The target is a HEPN domain-containing protein from Persephonella.

Target sequence: MREDLITLAERELNEVATLLNESFCDDGLVFHHLRNGVLYLLKALAEEYNLDYEGIESISDLVALIERKTTVKFPEYMQSIIDLEDIMVPDDCTTSICYDPEMYGDILDAVENLKEFVEKEIESL

Starting binder sequence: MEEEVDALIRFAEQLRDKLIRKGLGLDPVVSQFIDYLRENKASMTEEELQSARFQVQGFIFEAVRLAARKRRQ

Predicted starting complex, target first:
Amino acid sequence: MREDLITLAERELNEVATLLNESFCDDGLVFHHLRNGVLYLLKALAEEYNLDYEGIESISDLVALIERKTTVKFPEYMQSIIDLEDIMVPDDCTTSICYDPEMYGDILDAVENLKEFVEKEIESL
Amino acid sequence: MEEEVDALIRFAEQLRDKLIRKGLGLDPVVSQFIDYLRENKASMTEEELQSARFQVQGFIFEAVRLAARKRRQ
Repeated sequence: MREDLITLAERELNEVATLLNESFCDDGLVFHHLRNGVLYLLKALAEEYNLDYEGIESISDLVALIERKTTVKFPEYMQSIIDLEDIMVPDDCTTSICYDPEMYGDILDAVENLKEFVEKEIESL
Repeated sequence: MEEEVDALIRFAEQLRDKLIRKGLGLDPVVSQFIDYLRENKASMTEEELQSARFQVQGFIFEAVRLAARKRRQ
């Protein structure tokens, strides 16, 4: 099934909410699903602009591709998401980190704003 | 237990290096945290380790918040 990339993003983001509700300490699973959710949102937008994103697996590179190849300008909160990815990505998944749901609040708000931004951009095409 | 504390120390050291490169001013606080972990590694309880794991997340999101504030200046 050619499943909507937005639907895949929603599944990943629902998993983030589940994990933050059930477990406060894991091997980076919360961030893993958050990152995948954002990647799916960005890939959905890239597809609507017919961009070739094959082999691109980072948030920063997808954002750069979209801004380079289109007139899309991501709002400022996008940089906070990129900063989190930069801070977290060298983690080799051997370090258990404990999550405070309140600390995730601002980044989750940013990701929800991104989802709405992507949906509006796609609708305008 | 000590292996888990060592892993957290290594993560905090990588975080500190990134914070220095980003110029956010958080690296001295992370250095004090690393010192605490090293000094207490042999006697650390599970509850203390879990508290330290929460504190690492605090540093991560404080770094993100400071980076955003710096961009607005």

All structures and outcomes described here come from computation, and none has been measured experimentally.

## Candidate 1: A68P

Binder A68, in helix 3, only grazes target S80. With proline here, the binder is predicted to bind more weakly. P68 makes no lasting target contact, and binder R71 loses its salt bridge to target E76. Proline cannot donate a backbone hydrogen bond and probably distorts the helix that positions R71.

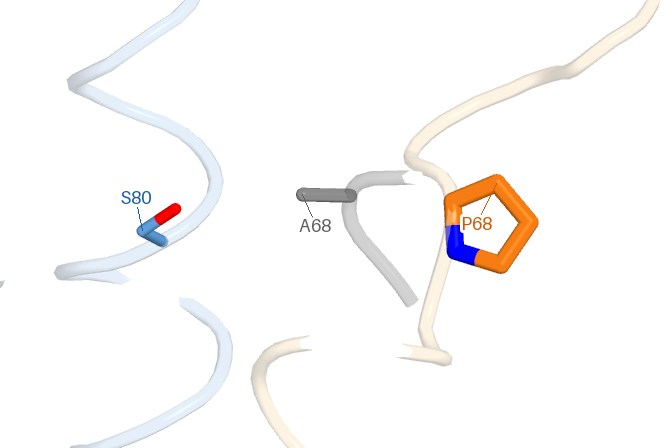
A68P near target S80, with the old side chain gray, the new one orange and target residues blue. Only one of the repeated predictions is pictured each time, with dashes for its possible hydrogen bonds; only those that persist from model to model count as bonds in the text.

## Candidate 2: L8N

Binder L8, in helix 1, lies lightly against target T95 and S96. Asparagine is strongly disfavored by the calculation, which yields no reliable binding arrangement. Since leucine contributes so little direct contact, its hydrophobic bulk may instead support the binder's own fold.

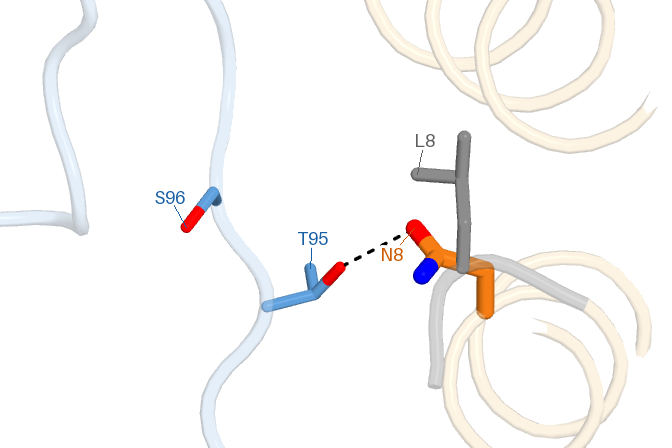
L8N beside target T95 and S96.

## Candidate 3: F54I

Binder F54, in helix 3, rests against target F24, C98, Y99 and D100. Isoleucine leaves predicted binding essentially unchanged, and the mutation is not kept. I54 contacts only C98, suggesting that the ring's wider reach adds little.

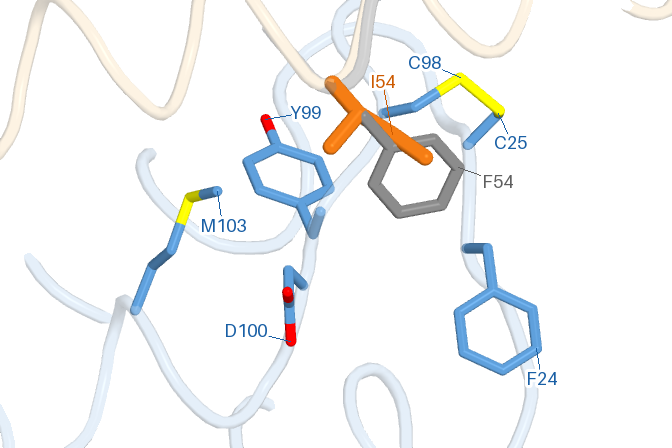
F54I with target F24, C25 and C98 to D100.

## Candidate 4: F11N

Binder F11, in helix 1, covers target T95 and I97. Predicted binding is far weaker with asparagine, and the complex cannot be modelled with confidence. A small polar amide is probably a poor substitute for a large ring over the nonpolar I97 side chain.

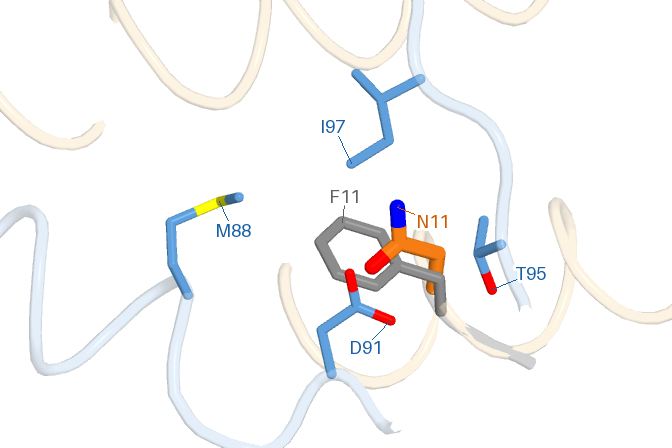
F11N, overlaid on the earlier design's pose, with target M88, D91, T95 and I97.

## Candidate 5: F54L

Leucine replaces binder F54 and its contacts with target F24, C98, Y99 and D100. The candidate ranks about level with the starting design, which is retained. L54 touches only target C98, and binder Q57 loses contact with that cysteine. As with isoleucine, a smaller hydrophobic side chain appears sufficient.

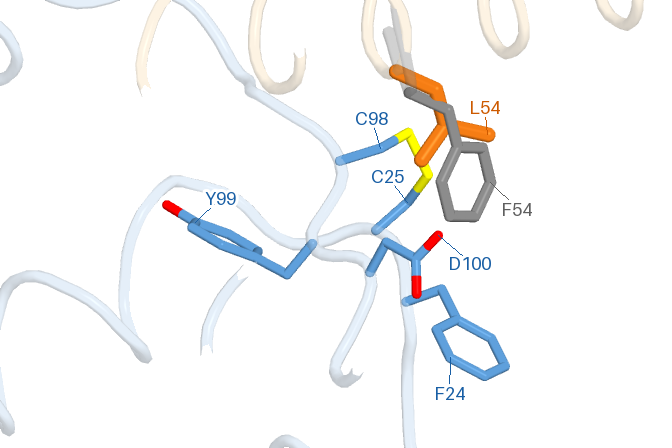
F54L with target F24, C25 and C98 to D100.

## Candidate 6: Q57G

Binder Q57, in helix 3, lies against target C98, Y99 and M103 and hydrogen-bonds to the D100 backbone. Glycine is predicted to stabilize the complex, making this the best design so far. G57 merely brushes target I97, C98 and M103. The gain comes despite a lost hydrogen bond, so glutamine may have crowded the interface or been costly to bury.

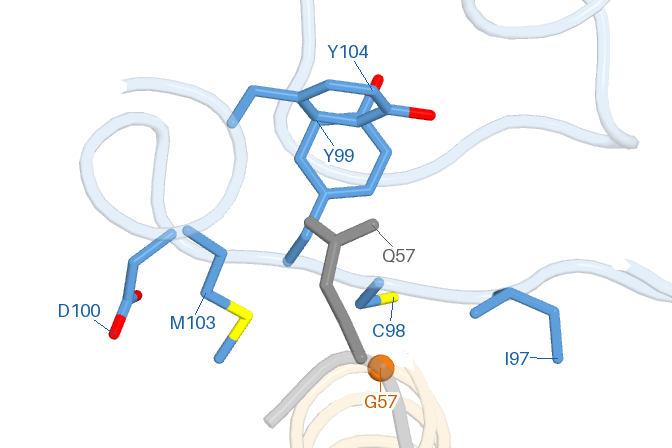
Q57G facing target I97 to D100, M103 and Y104.

## Candidate 7: R21E

Binder R21, in helix 1, has no persistent contact with the target. The charge reversal ranks higher and is carried forward with Q57G. E21 also stays clear of the target, so direct contacts do not explain the result. Nearby, binder K18 trades a hydrogen bond to the backbone of target D86 for a salt bridge with its side chain, which may point to an indirect effect.

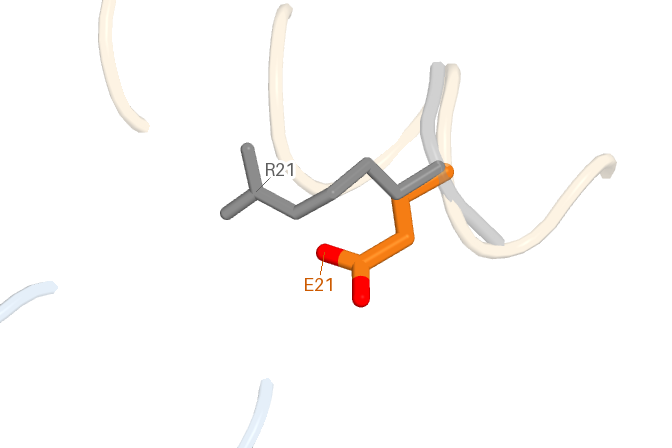
R21E, with no target residue near enough to be drawn.

## Candidate 8: G58R

Binder G58, in helix 3, makes only glancing contact with target M103. The arginine variant is predicted to bind more tightly and becomes the best design so far, now carrying Q57G, R21E and G58R. R58 lies against M103 without forming a salt bridge, and binder I60 gains contact with target I87 and I97. Arginine's aliphatic stem probably helps cover the methionine, and replacing glycine may also steady the helix.

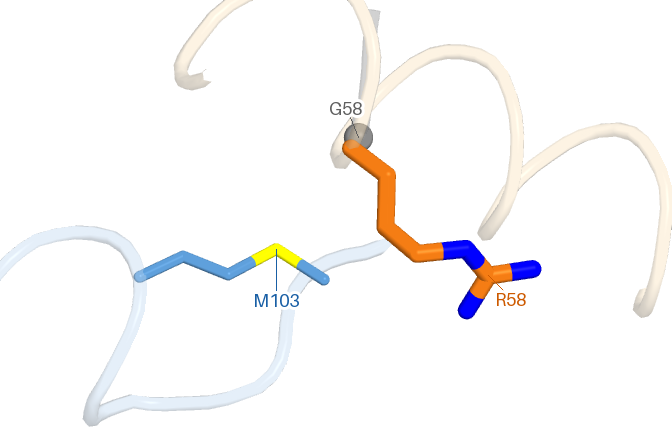
G58R beside target M103.

## Candidate 9: F61L

Binder F61, in helix 3, sits among target L84, Y99, M103 and Y104. Leucine is predicted to destabilize the complex severely. L61 reaches only M103, and binder R53 loses its hydrogen bond to the backbone of target S96. Hydrophobicity alone seems insufficient, as this pocket likely needs the size and flat face of a ring.

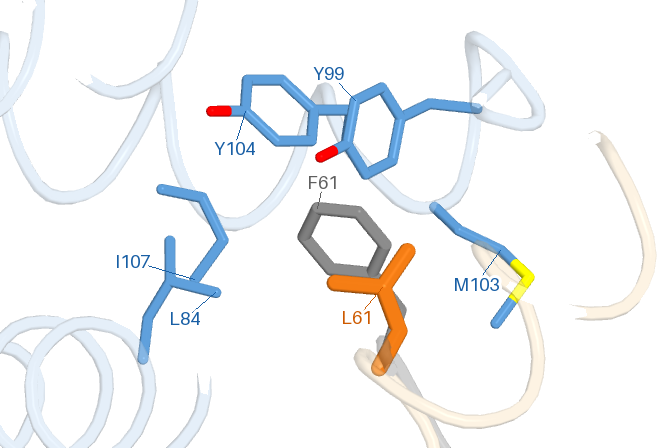
F61L among target L84, Y99, M103, Y104 and I107.

## Candidate 10: I60E

Binder I60, in helix 3, nestles against target I87, M88, I97 and Y99. With glutamate, the design ranks far below the best design so far. E60 retains the M88 contact and hydrogen-bonds to target Y99 and the V89 backbone, while the salt bridges from binder K18 to target D86 and from binder K22 to target D83 disappear. The new hydrogen bonds probably cannot repay the lost nonpolar fit and the burial of a charge.

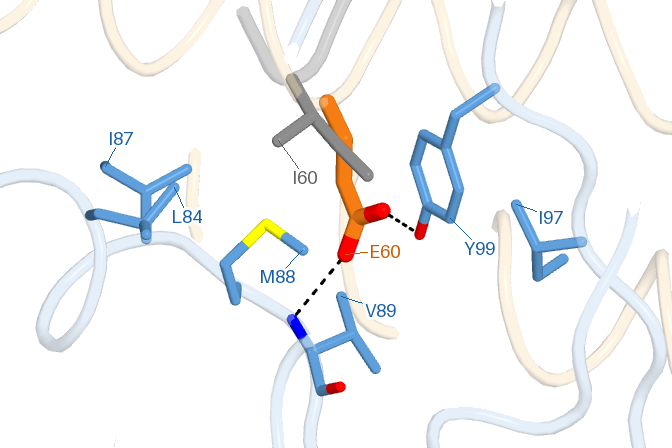
I60E with target I87, M88, V89, I97 and Y99.

## Candidate 11: I60L

Binder I60, which contacts target I87, M88, I97 and Y99, is exchanged for its isomer leucine. Predicted binding is much weaker. L60 keeps I87 and M88 but loses I97 and Y99, and the salt bridge from binder K22 to target D83 is absent. Size and hydrophobicity are conserved, so the site appears to select for isoleucine's branching pattern.

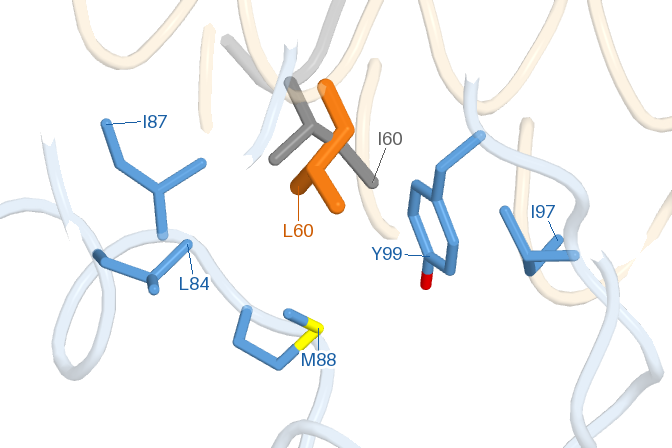
I60L with target I87, M88, I97 and Y99.

## Candidate 12: F54Y

In the best design so far, binder F54 touches target S23, C98 and Y99. Adding a hydroxyl to its ring is disfavored by the calculation. Y54 contacts target F24, C25, C98 and Y99, but binder R53 loses its hydrogen bond to target S96, and binder I60 parts from target I87 and Y99. Unlike the smaller replacements tried here, the longer tyrosine may nudge helix 3 away from more valuable contacts.

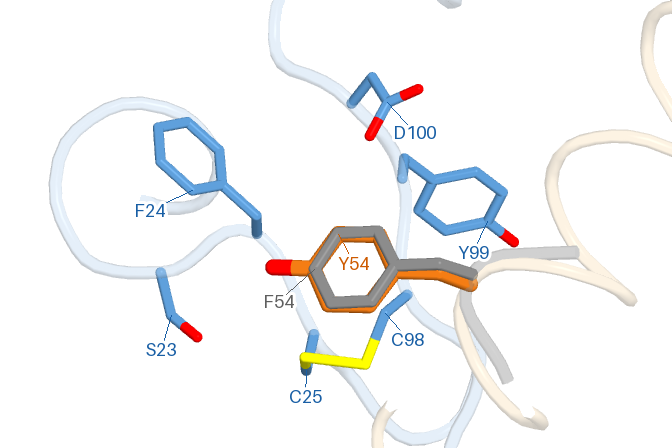
F54Y with target S23 to C25 and C98 to D100.

## Candidate 13: L8S

Binder L8 now skims target T95, S96 and I97. Serine ranks far lower. S8 hydrogen-bonds to the backbone of target S96, but binder R53 no longer does, and binder K22 loses its salt bridge to target D83. Together with L8N, this suggests that leucine's nonpolar bulk holds the surrounding structure in place in a way that small polar residues cannot.

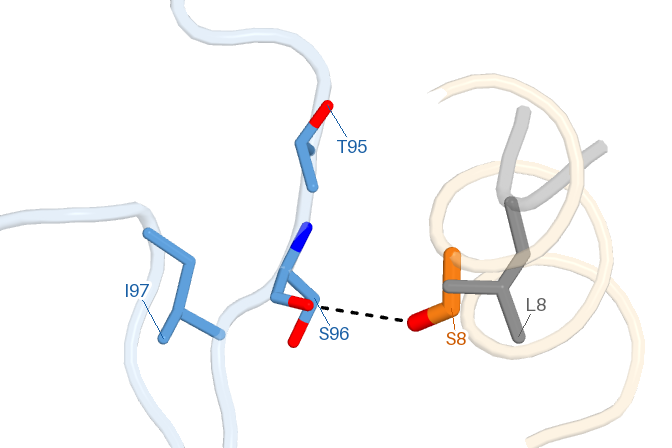
L8S beside target T95, S96 and I97.

## Candidate 14: R53M

Binder R53, in helix 3, runs along target S96, I97 and C98, hydrogen-bonding to the S96 backbone and making a backbone-to-backbone hydrogen bond with C98. The methionine variant is predicted to bind more weakly. M53 still touches S96 and C98 and preserves the C98 bond, but the S96 bond and I97 contact are gone. Methionine mimics arginine's stem without its hydrogen-bond donors, which likely accounts for the decline.

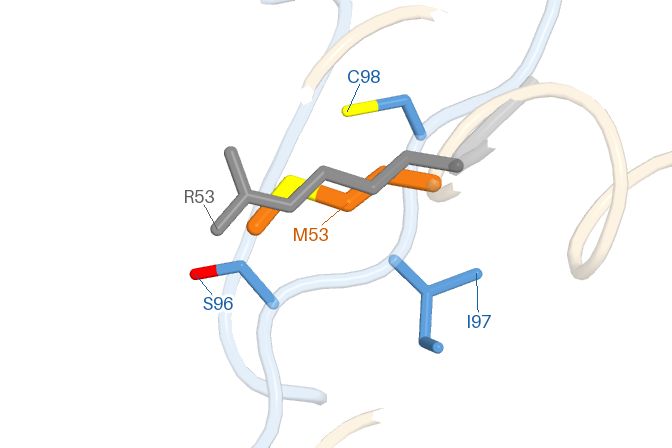
R53M along target S96, I97 and C98.

## Candidate 15: F11Y

Tyrosine replaces binder F11, whose ring covers target T95 and I97. The calculation shows no clear preference, and phenylalanine is retained. Y11 preserves these contacts and extends to target V89, while binder I60 loses contact with target I87 and I97. The shared ring probably supplies what matters, with no net benefit from the hydroxyl.

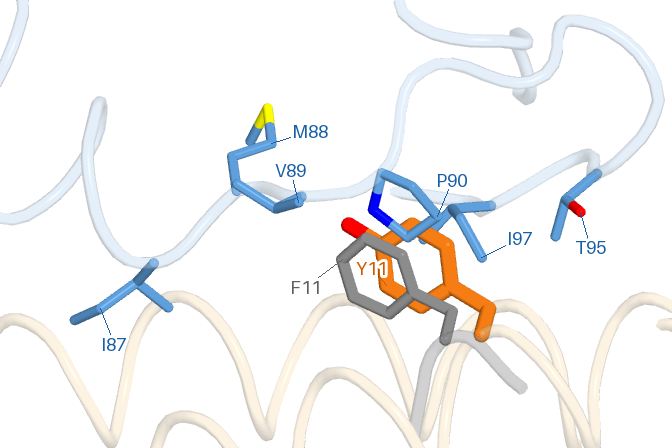
F11Y with target I87 to P90, T95 and I97.

## Candidate 16: F11R

Binder F11, still lying over target T95 and I97, is changed to arginine. The candidate ranks lower than the best design so far. R11 loses T95 but touches target P90 and I97 and hydrogen-bonds to the I87 and M88 backbones. Its long stem may supply some of the nonpolar cover that asparagine lacks, though apparently less effectively than an aromatic ring.

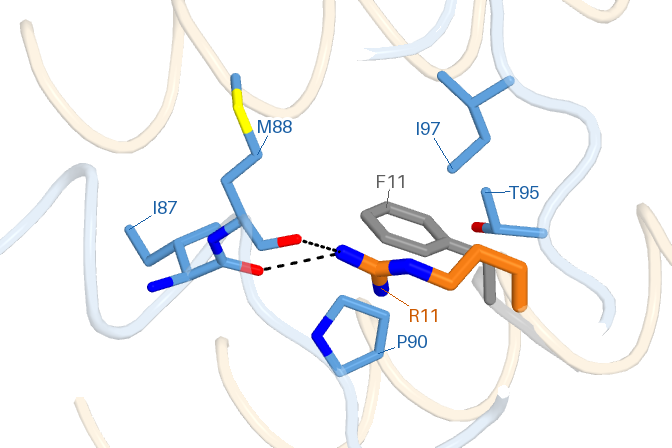
F11R with target I87, M88, P90, T95 and I97.

## Final design

The best design overall is candidate 8, which combines R21E, Q57G and G58R. It ranks far above the starting design, and its interface is predicted with confidence.

Final binder sequence: MEEEVDALIRFAEQLRDKLIEKGLGLDPVVSQFIDYLRENKASMTEEELQSARFQVGRFIFEAVRLAARKRRQ

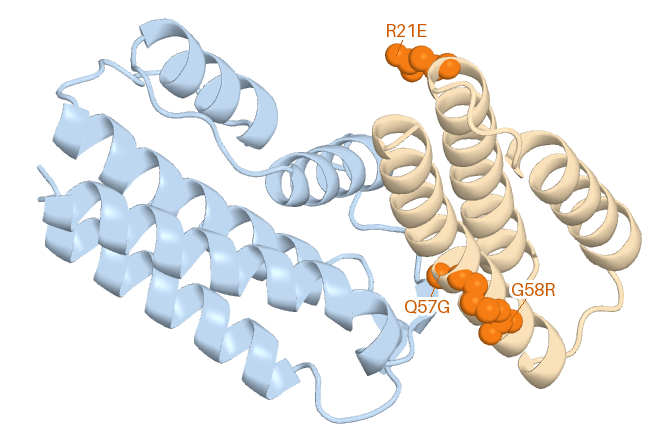
The final complex, with the target pale blue, the binder pale orange and the side chains at mutated positions 21, 57 and 58 as orange spheres.

The predictions favor a closely fitted hydrophobic center. Binder position 60 prefers isoleucine against target I87, M88, I97 and Y99, and position 61 prefers phenylalanine against target L84, Y99, M103 and Y104. In helix 1, the calculation favors an aromatic ring at position 11, over target T95 and I97, and leucine at position 8. Binder position 54 is more permissive, accepting phenylalanine, isoleucine or leucine.

Around this center, the predictions favor binder R53 for its hydrogen bond to the target S96 backbone, glycine over glutamine at 57, and arginine at 58 against target M103. Glutamate at 21 is also favored, for reasons that remain unclear. Binder K18, K22 and R71 form modelled salt bridges with the target's acidic E76, D83 and D86, although these basic residues are not themselves varied.

The calculation argues against proline at binder position 68, tyrosine at 54, methionine at 53, small polar residues at 8, asparagine or arginine at 11, and glutamate at 60, even where such changes add hydrogen bonds. At 60 and 61, even a conservative change to leucine is predicted to weaken binding sharply.